A nanobody against a TF-B3 domain, one round at a time

A methionine sat on a strand of the target, with all three binding loops of a nanobody reaching toward it. The target was a TF-B3 domain-containing protein from the mallow family, Malvaceae. Every structure and outcome here was computed, and none has been tested experimentally.

The target sequence: MENSGARNKKIKAEHDDINDPWCIKKKLCQSDISGGLSRLLLGSDCVESHILPFWNDDQIAKIKEGLPVTVLDCNTMTEHEMVFKKWNNGANVLMKNWVNDFVKRRELKLGDEIGLFWDNHCSIFKFAVLDQAAS

The starting nanobody: QVQLQESGGGLVQAGGSLRLSCAVSGIDFSKSLLYWYRQAPGKQRELVAIITLSGKTRYADSAKGRFTISRDNTKNTVYLQMDNLKPEDTAVYYCNAFNLLRQYWGQGTQVTVSS

In silico complex, binder last:
């Protein structure tokens, strides 16, 4: 097919913009920013609808004690090792290194909106800051 | 402008080897997730291998033990070494990069494995 004019146009990579993949969107609350627990709290409905269906029985069995996960910050393209855990009170959290690797590093503040989703191809979480709170 | 250019495809007999290359420009290669996909005639495109920014790799079951993905950040190139090739590996192989919430596709390179 490759006609002569089309070769220059075919050098361009095709791309897909990722339409709103953020199954989990959260405006950060005070306990996400300044709590001594170093954790991001995730809503149970979001976790049950958008994370757990992708996990096998072994992964689900580990969330009580803590499932090791990698989180890719898509704004900076940096990888961070964290833990997904379901606490005894039923709360779902992404923890270990949350304050140092995200809150401090990204200067996150109250009301910033973040996005998160589980990418089953890569077996990682993908994270982004979607909207910064007004100054 | 982002460009992904695959090369290294061709015809090879079963049991043989090929090394695919994908040269990437227009994005920060060292900050990209790199993938190889393939699409056989009449089939859906499927993931073959992934290499992360830190060099961690994952493989489809059909590729494990036979294929090796690698990256050279000095040449902005991702590779797929394919060993012990089988006729069912016949497909167009596509390079893909994920960077800053976009996925970029190469045009593909044909791999044909004869029995």
């Amino acid at each position: 097919m490759e006609n002569s004019g089309a070769r220059n146009k075919k050098i361009k990579a095709e791309h897909d913009d990722i339409n709103d993949p953020w199954c989990i969107k959260k405006k950060l609350c005070q306990s996400d920013i300044s709590g001594g627990l170093s954790r991001l709290l995730l809503g149970s409905d979001c976790v049950e609808s958008h994370i757990l269906p992708f996990w096998n029985d072994d992964q689900i069995a580990k969330i009580k004690e803590g499932l090791p996960v990698t989180v890719l910050d898509c704004n900076t393209m940096t990888e961070h090792e964290m833990v997904f855990k379901k606490w005894n009170n039923g709360a779902n959290v992404l923890m270990k290194n949350w304050v140092n690797d995200f809150v401090k590093r990204r200067e996150l503040k109250l009301g910033d909106e973040i996005g998160l989703f589980w990418d089953n191809h890569c077996s990682i979480f993908k994270f982004a800051v979607l909207d910064q709170a007004a100054s | 402008q982002v460009q992904l250019q695959e090369s290294g495809g061709g015809l090879v007999q079963a049991g043989g080897s090929l090394r695919l290359s994908c040269a990437v420009s227009g994005i920060d290669f060292s900050k990209s997730l790199l993938y190889w996909y393939r699409q056989a005639p009449g089939k859906q495109r499927e993931l073959v291998a992934i290499i992360t920014l830190s060099g961690k790799t994952r493989y489809a079951d059909s590729a494990k033990g036979r294929f090796t993905i690698s990256r050279d950040n000095t040449k902005n190139t991702v590779y797929l070494q394919m060993d012990n090739l089988k006729p069912e590996d016949t497909a167009v192989y596509y390079c893909n990069a994920f960077n800053l919430l976009r996925q970029y596709w190469g045009q593909g390179t044909q791999v044909t494995v004869s029995s």

That methionine was the target's Met77. Numbering ran sequentially along each chain, rather than by an antibody scheme. Every substitution was made in the binder, on the running best.

We began in CDR1, with phenylalanine in place of Ser32, which only grazed the target's Met77. Predicted affinity was sharply reduced, and no reliable pose emerged. Perhaps the ring was too bulky for the loop to keep its shape.

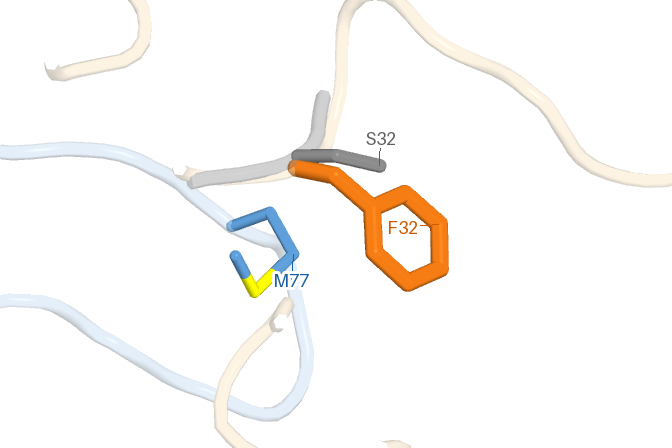
Phenylalanine in place of Ser32, laid onto the earlier pose near Met77, with the old side chain gray, the new one orange and target residues blue. These views use one predicted model apiece and draw its polar contacts as dashes; some don't hold up in repeat predictions, and the text doesn't count them.

Next came glutamate in place of Gln103, a CDR3 residue hydrogen-bonded, backbone to backbone, to the target's Asp16. Predicted association was on par with the running best, which we kept. The pose shifted, and the glutamate merely brushed the target's Ala13 and Glu14, suggesting that the original bond was dispensable.

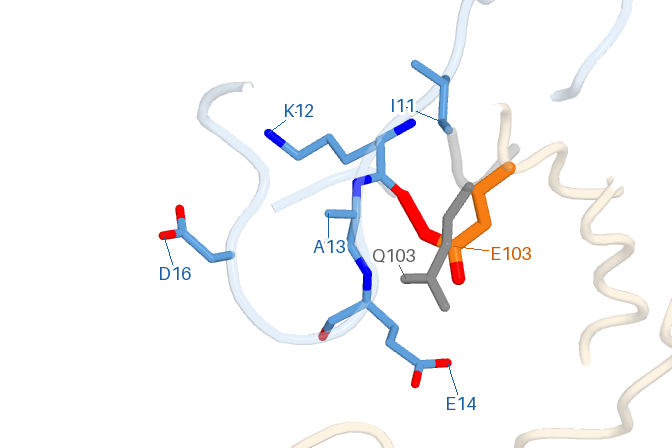
Glutamate in place of Gln103, with the target's Ala13, Glu14 and Asp16.

Round three put tyrosine in place of Leu33, which rested against the target's Leu72 from CDR1. The change helped predicted binding greatly and became the running best. Tyrosine kept that contact, reached the target's Cys122, Ile124 and Glu79, and hydrogen-bonded to that glutamate. The binder's Leu53 also settled against Glu79, and its Phe98 against Leu72. A ring tipped with a hydroxyl seemed well suited to a greasy patch bordered by an acid.

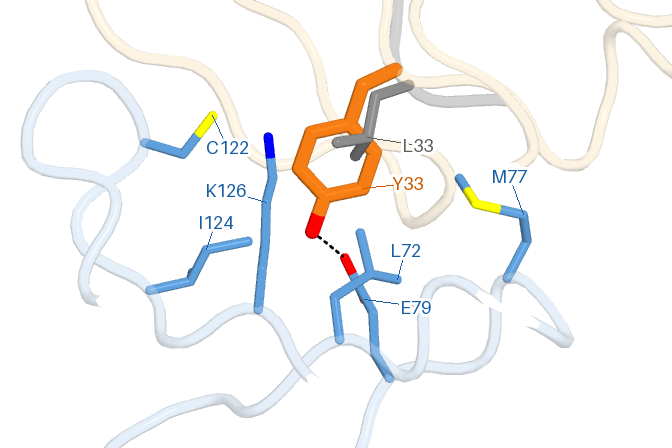
Tyrosine in place of Leu33, with the target's Leu72, Glu79, Cys122 and Ile124.

In CDR2 we then tried tyrosine in place of Leu53, which lay against the target's Met77 and Glu79. With the running best as reference, modelled affinity decreased steeply. There was no trustworthy pose to inspect, but the site may have lacked room for a ring.

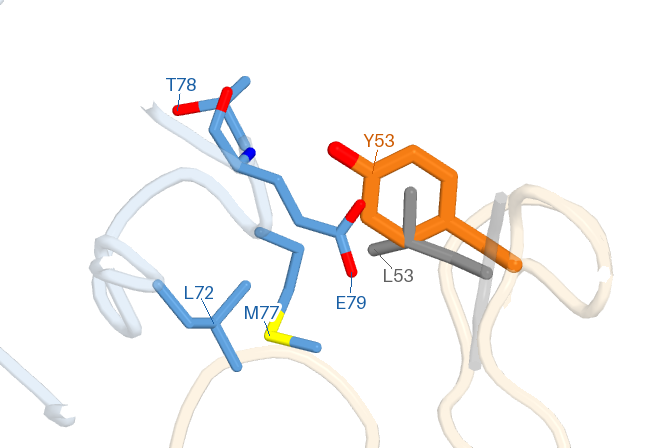
Tyrosine in place of Leu53, laid onto the earlier pose beside the target's Met77 and Glu79.

Round five put asparagine in place of Thr52, a CDR2 residue at the fringe of the target's Glu79. Here predicted binding went down. Asparagine made just as little contact, while the binder lost Ser54's hydrogen bond to Glu79 and Lys56's salt bridge to the target's Glu81. It apparently unsettled its neighbors and offered nothing in return.

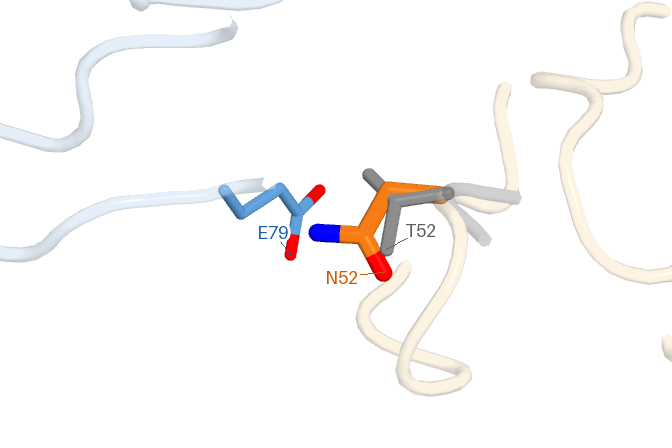
Asparagine in place of Thr52, near the target's Glu79.

At the same position we tried arginine in place of Thr52, with its faint touch on Glu79. Predicted affinity improved, giving a new running best. Arginine formed a salt bridge with the target's Glu79 and lay against its Ile124. The binder's Lys56 again lost its salt bridge, but this time a long, positive side chain probably more than repaid the loss.

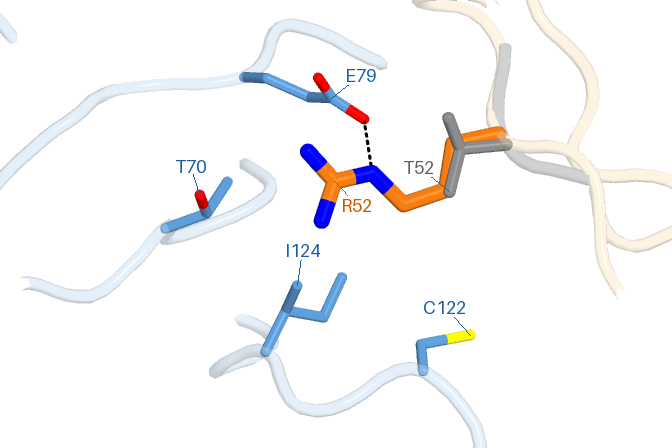
Arginine in place of Thr52, with the target's Glu79 and Ile124.

Round seven combined valine in place of Ile50, tyrosine in place of Leu101 and phenylalanine in place of Tyr104. On the target, Ile50 of CDR2 had touched His121 and Cys122, while in CDR3 Leu101 had touched Trp22 and Cys74, and Tyr104 had touched His15. Predicted association was strongly disfavored relative to the running best. Val50 kept only Cys122, Tyr101 kept only Cys74, and Phe104 found no lasting partner. The binder also lost Tyr33's packing on Glu79 and backbone hydrogen bonds from Val2 and Gln103. The fit seemed to loosen widely, and no single substitution could be blamed.

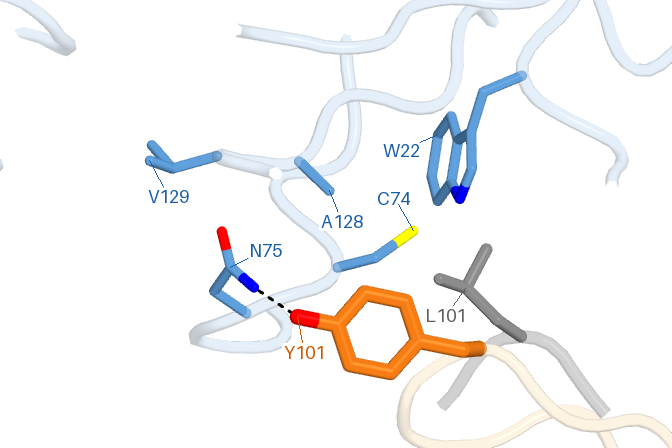
Tyrosine in place of Leu101, with the target's Trp22 and Cys74.

Then came threonine in place of Asp28, a CDR1 residue with no consistent target contact. The change was neutral for predicted binding and was set aside. Threonine also stayed clear of the target. The binder's Gln3 gained a hydrogen bond to the backbone of the target's Ile11, while its Lys31 left Met77, perhaps an even trade.

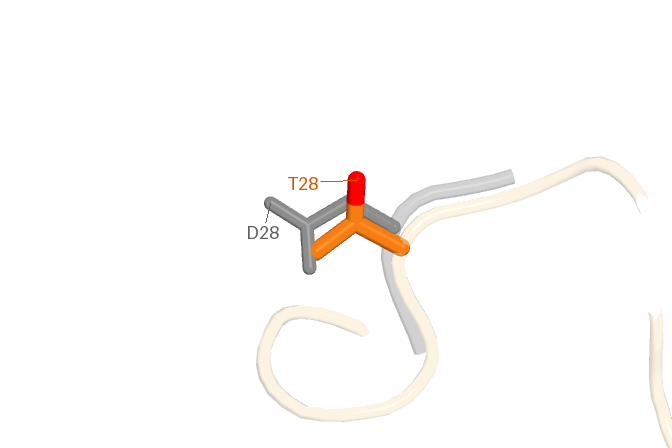
Threonine in place of Asp28, with no target residue close enough to draw.

Round nine brought aspartate in place of Leu53, tryptophan in place of Phe98 and glutamate in place of Tyr104. Leu53 had met the target's Met77 and Glu79, and Tyr104 its His15. Phe98, in CDR3, had nestled among the target's Ile18, Leu72, Cys74, Met77 and Lys126. Against the running best, computed affinity decreased greatly, and no dependable pose was found. An acid beside Glu79 or an oversized ring at 98 could have been responsible, but the effects could not be separated.

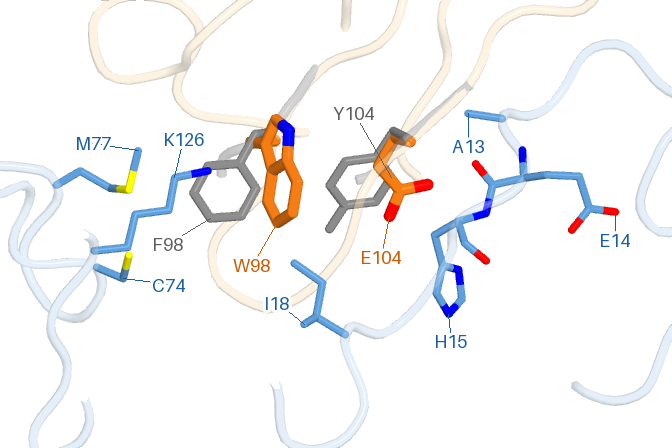
Tryptophan in place of Phe98 and glutamate in place of Tyr104, laid onto the earlier pose near the target's His15, Cys74, Met77 and Lys126.

We next put histidine in place of Arg52, which paired with the target's Glu79 and leaned on its Ile124. Predicted binding went far down, leaving the pose uncertain. Shorter and mostly uncharged, histidine presumably could not sustain the salt bridge. Yet threonine had managed without one, so the ring may also have fitted poorly.

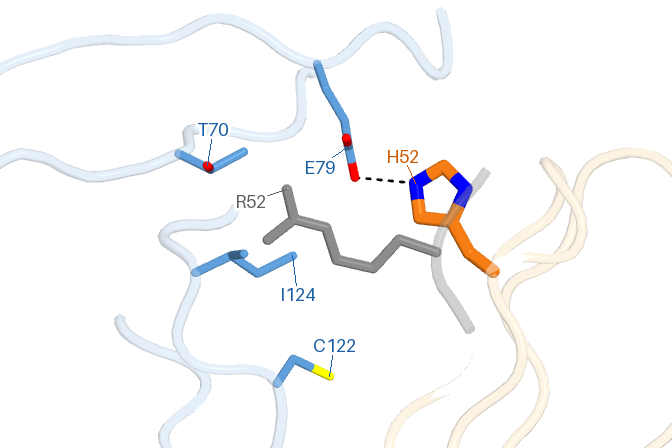
Histidine in place of Arg52, with the target's Glu79 and Ile124.

Round eleven tried valine in place of Phe98, the ring in the target's patch around Leu72, Cys74 and Met77. Predicted affinity was greatly reduced, with no credible pose. Being hydrophobic was apparently not enough, as valine was probably too small to cover that surface.

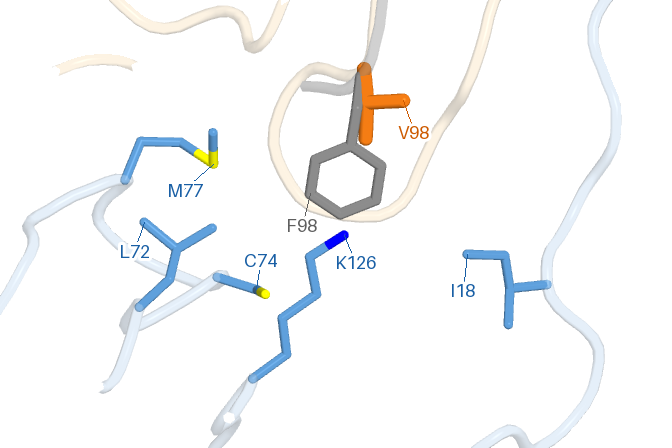
Valine in place of Phe98, laid onto the earlier pose among the target's Ile18, Leu72, Cys74, Met77 and Lys126.

The next round combined asparagine in place of Ile50, lysine in place of Arg58 and leucine in place of Phe98. Ile50 had covered the target's His121 and Cys122, and Phe98 the Met77 patch. Arg58, in CDR2, had lain along the target's Cys122 and Ser123, hydrogen-bonding to that serine and the backbone of His121. For this binder, predicted association was heavily disfavored, and its placement was unresolved. Lost hydrophobic cover or the loss of arginine's broad hydrogen-bonding tip might each have contributed.

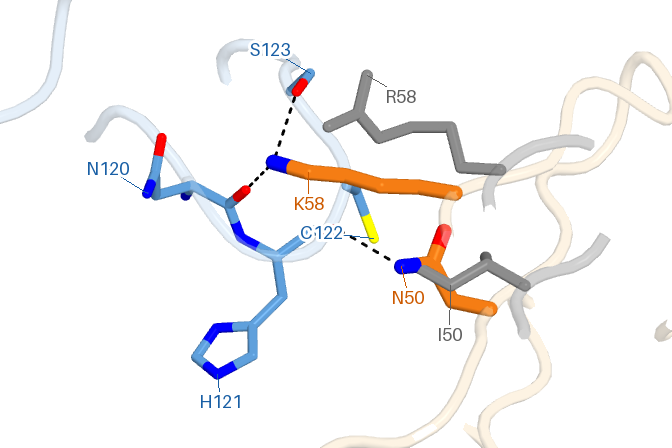
Lysine in place of Arg58 and asparagine in place of Ile50, with the target's His121, Cys122 and Ser123.

Round thirteen brought threonine in place of Asp28, tyrosine in place of Phe98 and tyrosine in place of Asn99. Asp28 had stood apart from the target, Phe98 had occupied the Met77 patch, and its neighbor Asn99 had only skimmed that methionine. The change helped predicted binding, and all three substitutions entered the running best. Tyr98 kept the target's Leu72, Cys74, Met77 and Lys126 but not Ile18, Tyr99 pressed against Met77, and Thr28 remained out of contact. The binder's Lys31 left Met77, and its Gln107 left the target's Ile11. Since Thr28 alone had been neutral, the gain probably came from one or both tyrosines, as aromatic rings pair well with methionine.

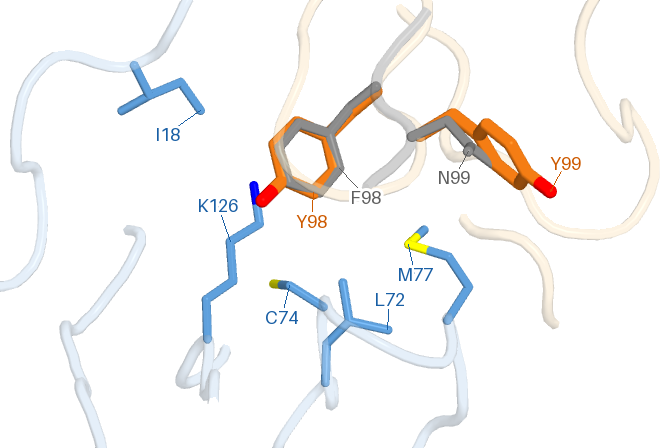
Tyrosines in place of Phe98 and Asn99, with the target's Leu72, Cys74, Met77 and Lys126.

Back in CDR2, we put asparagine in place of Arg52, lysine in place of Leu53 and asparagine in place of Ser54. All three old residues had engaged the target's Glu79, by salt bridge, packing and hydrogen bond respectively. Relative to the running best, modelled affinity decreased sharply, and no convincing pose remained. A positive charge one position along apparently could not make up for disturbing that arrangement, though the individual effects were unknown.

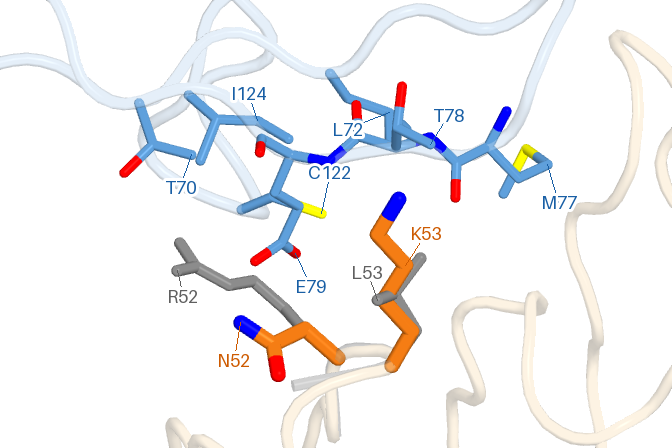
Asparagine in place of Arg52 and lysine in place of Leu53, laid onto the earlier pose near the target's Met77, Glu79 and Ile124.

Round fifteen put aspartate in place of Tyr35, glutamate in place of Tyr98 and phenylalanine in place of Tyr99. Tyr35 of CDR1 had rested on the target's Cys122, Tyr98 on the Met77 patch and Tyr99 on the methionine itself. Predicted binding went down a long way. Asp35 held no steady contact. Glu98 formed a salt bridge with the target's Lys126 but sat near its like-charged Asp119. Phe99 stayed on Met77, while the binder's Leu100 slipped off. Trading two rings for acids was the likely cost, although neither was tested alone.

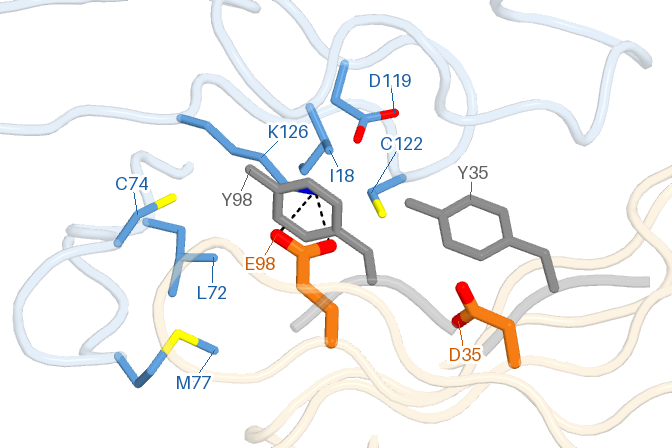
Glutamate in place of Tyr98 and aspartate in place of Tyr35, with the target's Met77, Asp119, Cys122 and Lys126.

The overall best was therefore the design from round thirteen, carrying Thr28, Tyr33, Arg52, Tyr98 and Tyr99. It was predicted to bind far better than the start, with a confidently modelled interface.

Its sequence: QVQLQESGGGLVQAGGSLRLSCAVSGITFSKSYLYWYRQAPGKQRELVAIIRLSGKTRYADSAKGRFTISRDNTKNTVYLQMDNLKPEDTAVYYCNAYYLLRQYWGQGTQVTVSS

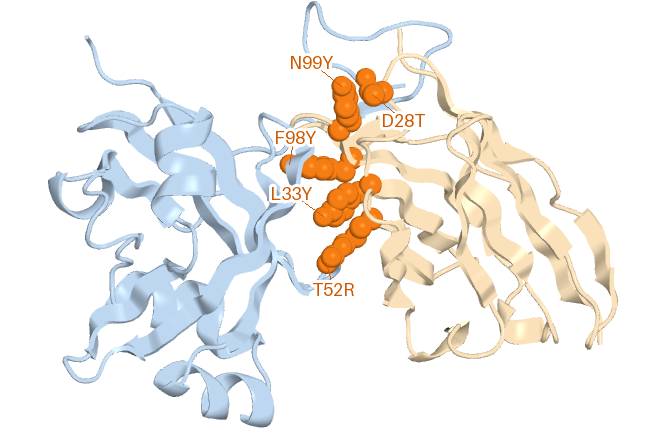
The final complex, with the target pale blue, the binder pale orange and side chains that differ from the start as orange spheres.

So what did this target want? The predictions favored aromatic cover over its Leu72, Cys74 and Met77: phenylalanine or tyrosine at binder position 98, with a tyrosine at 99 in the best design and leucines at 53, 100 and 101 around them. At the target's Glu79 they favored partners with both reach and a polar tip, Tyr33 and Arg52, which also touched its Ile124 and were joined by Ser54. The target's stretch from Asn120 to Ser123 was held by the binder's Tyr35, Leu47, Ile50 and Arg58, though none of these was varied alone.

The predictions argued against phenylalanine at 32, tyrosine at 53, asparagine or histidine at 52 and valine at 98. Less certainly, because the substitutions came in groups, they disfavored acids at 35, 53 and 98 and smaller side chains at 50. Positions 28 and 103 each tolerated the one substitution tried.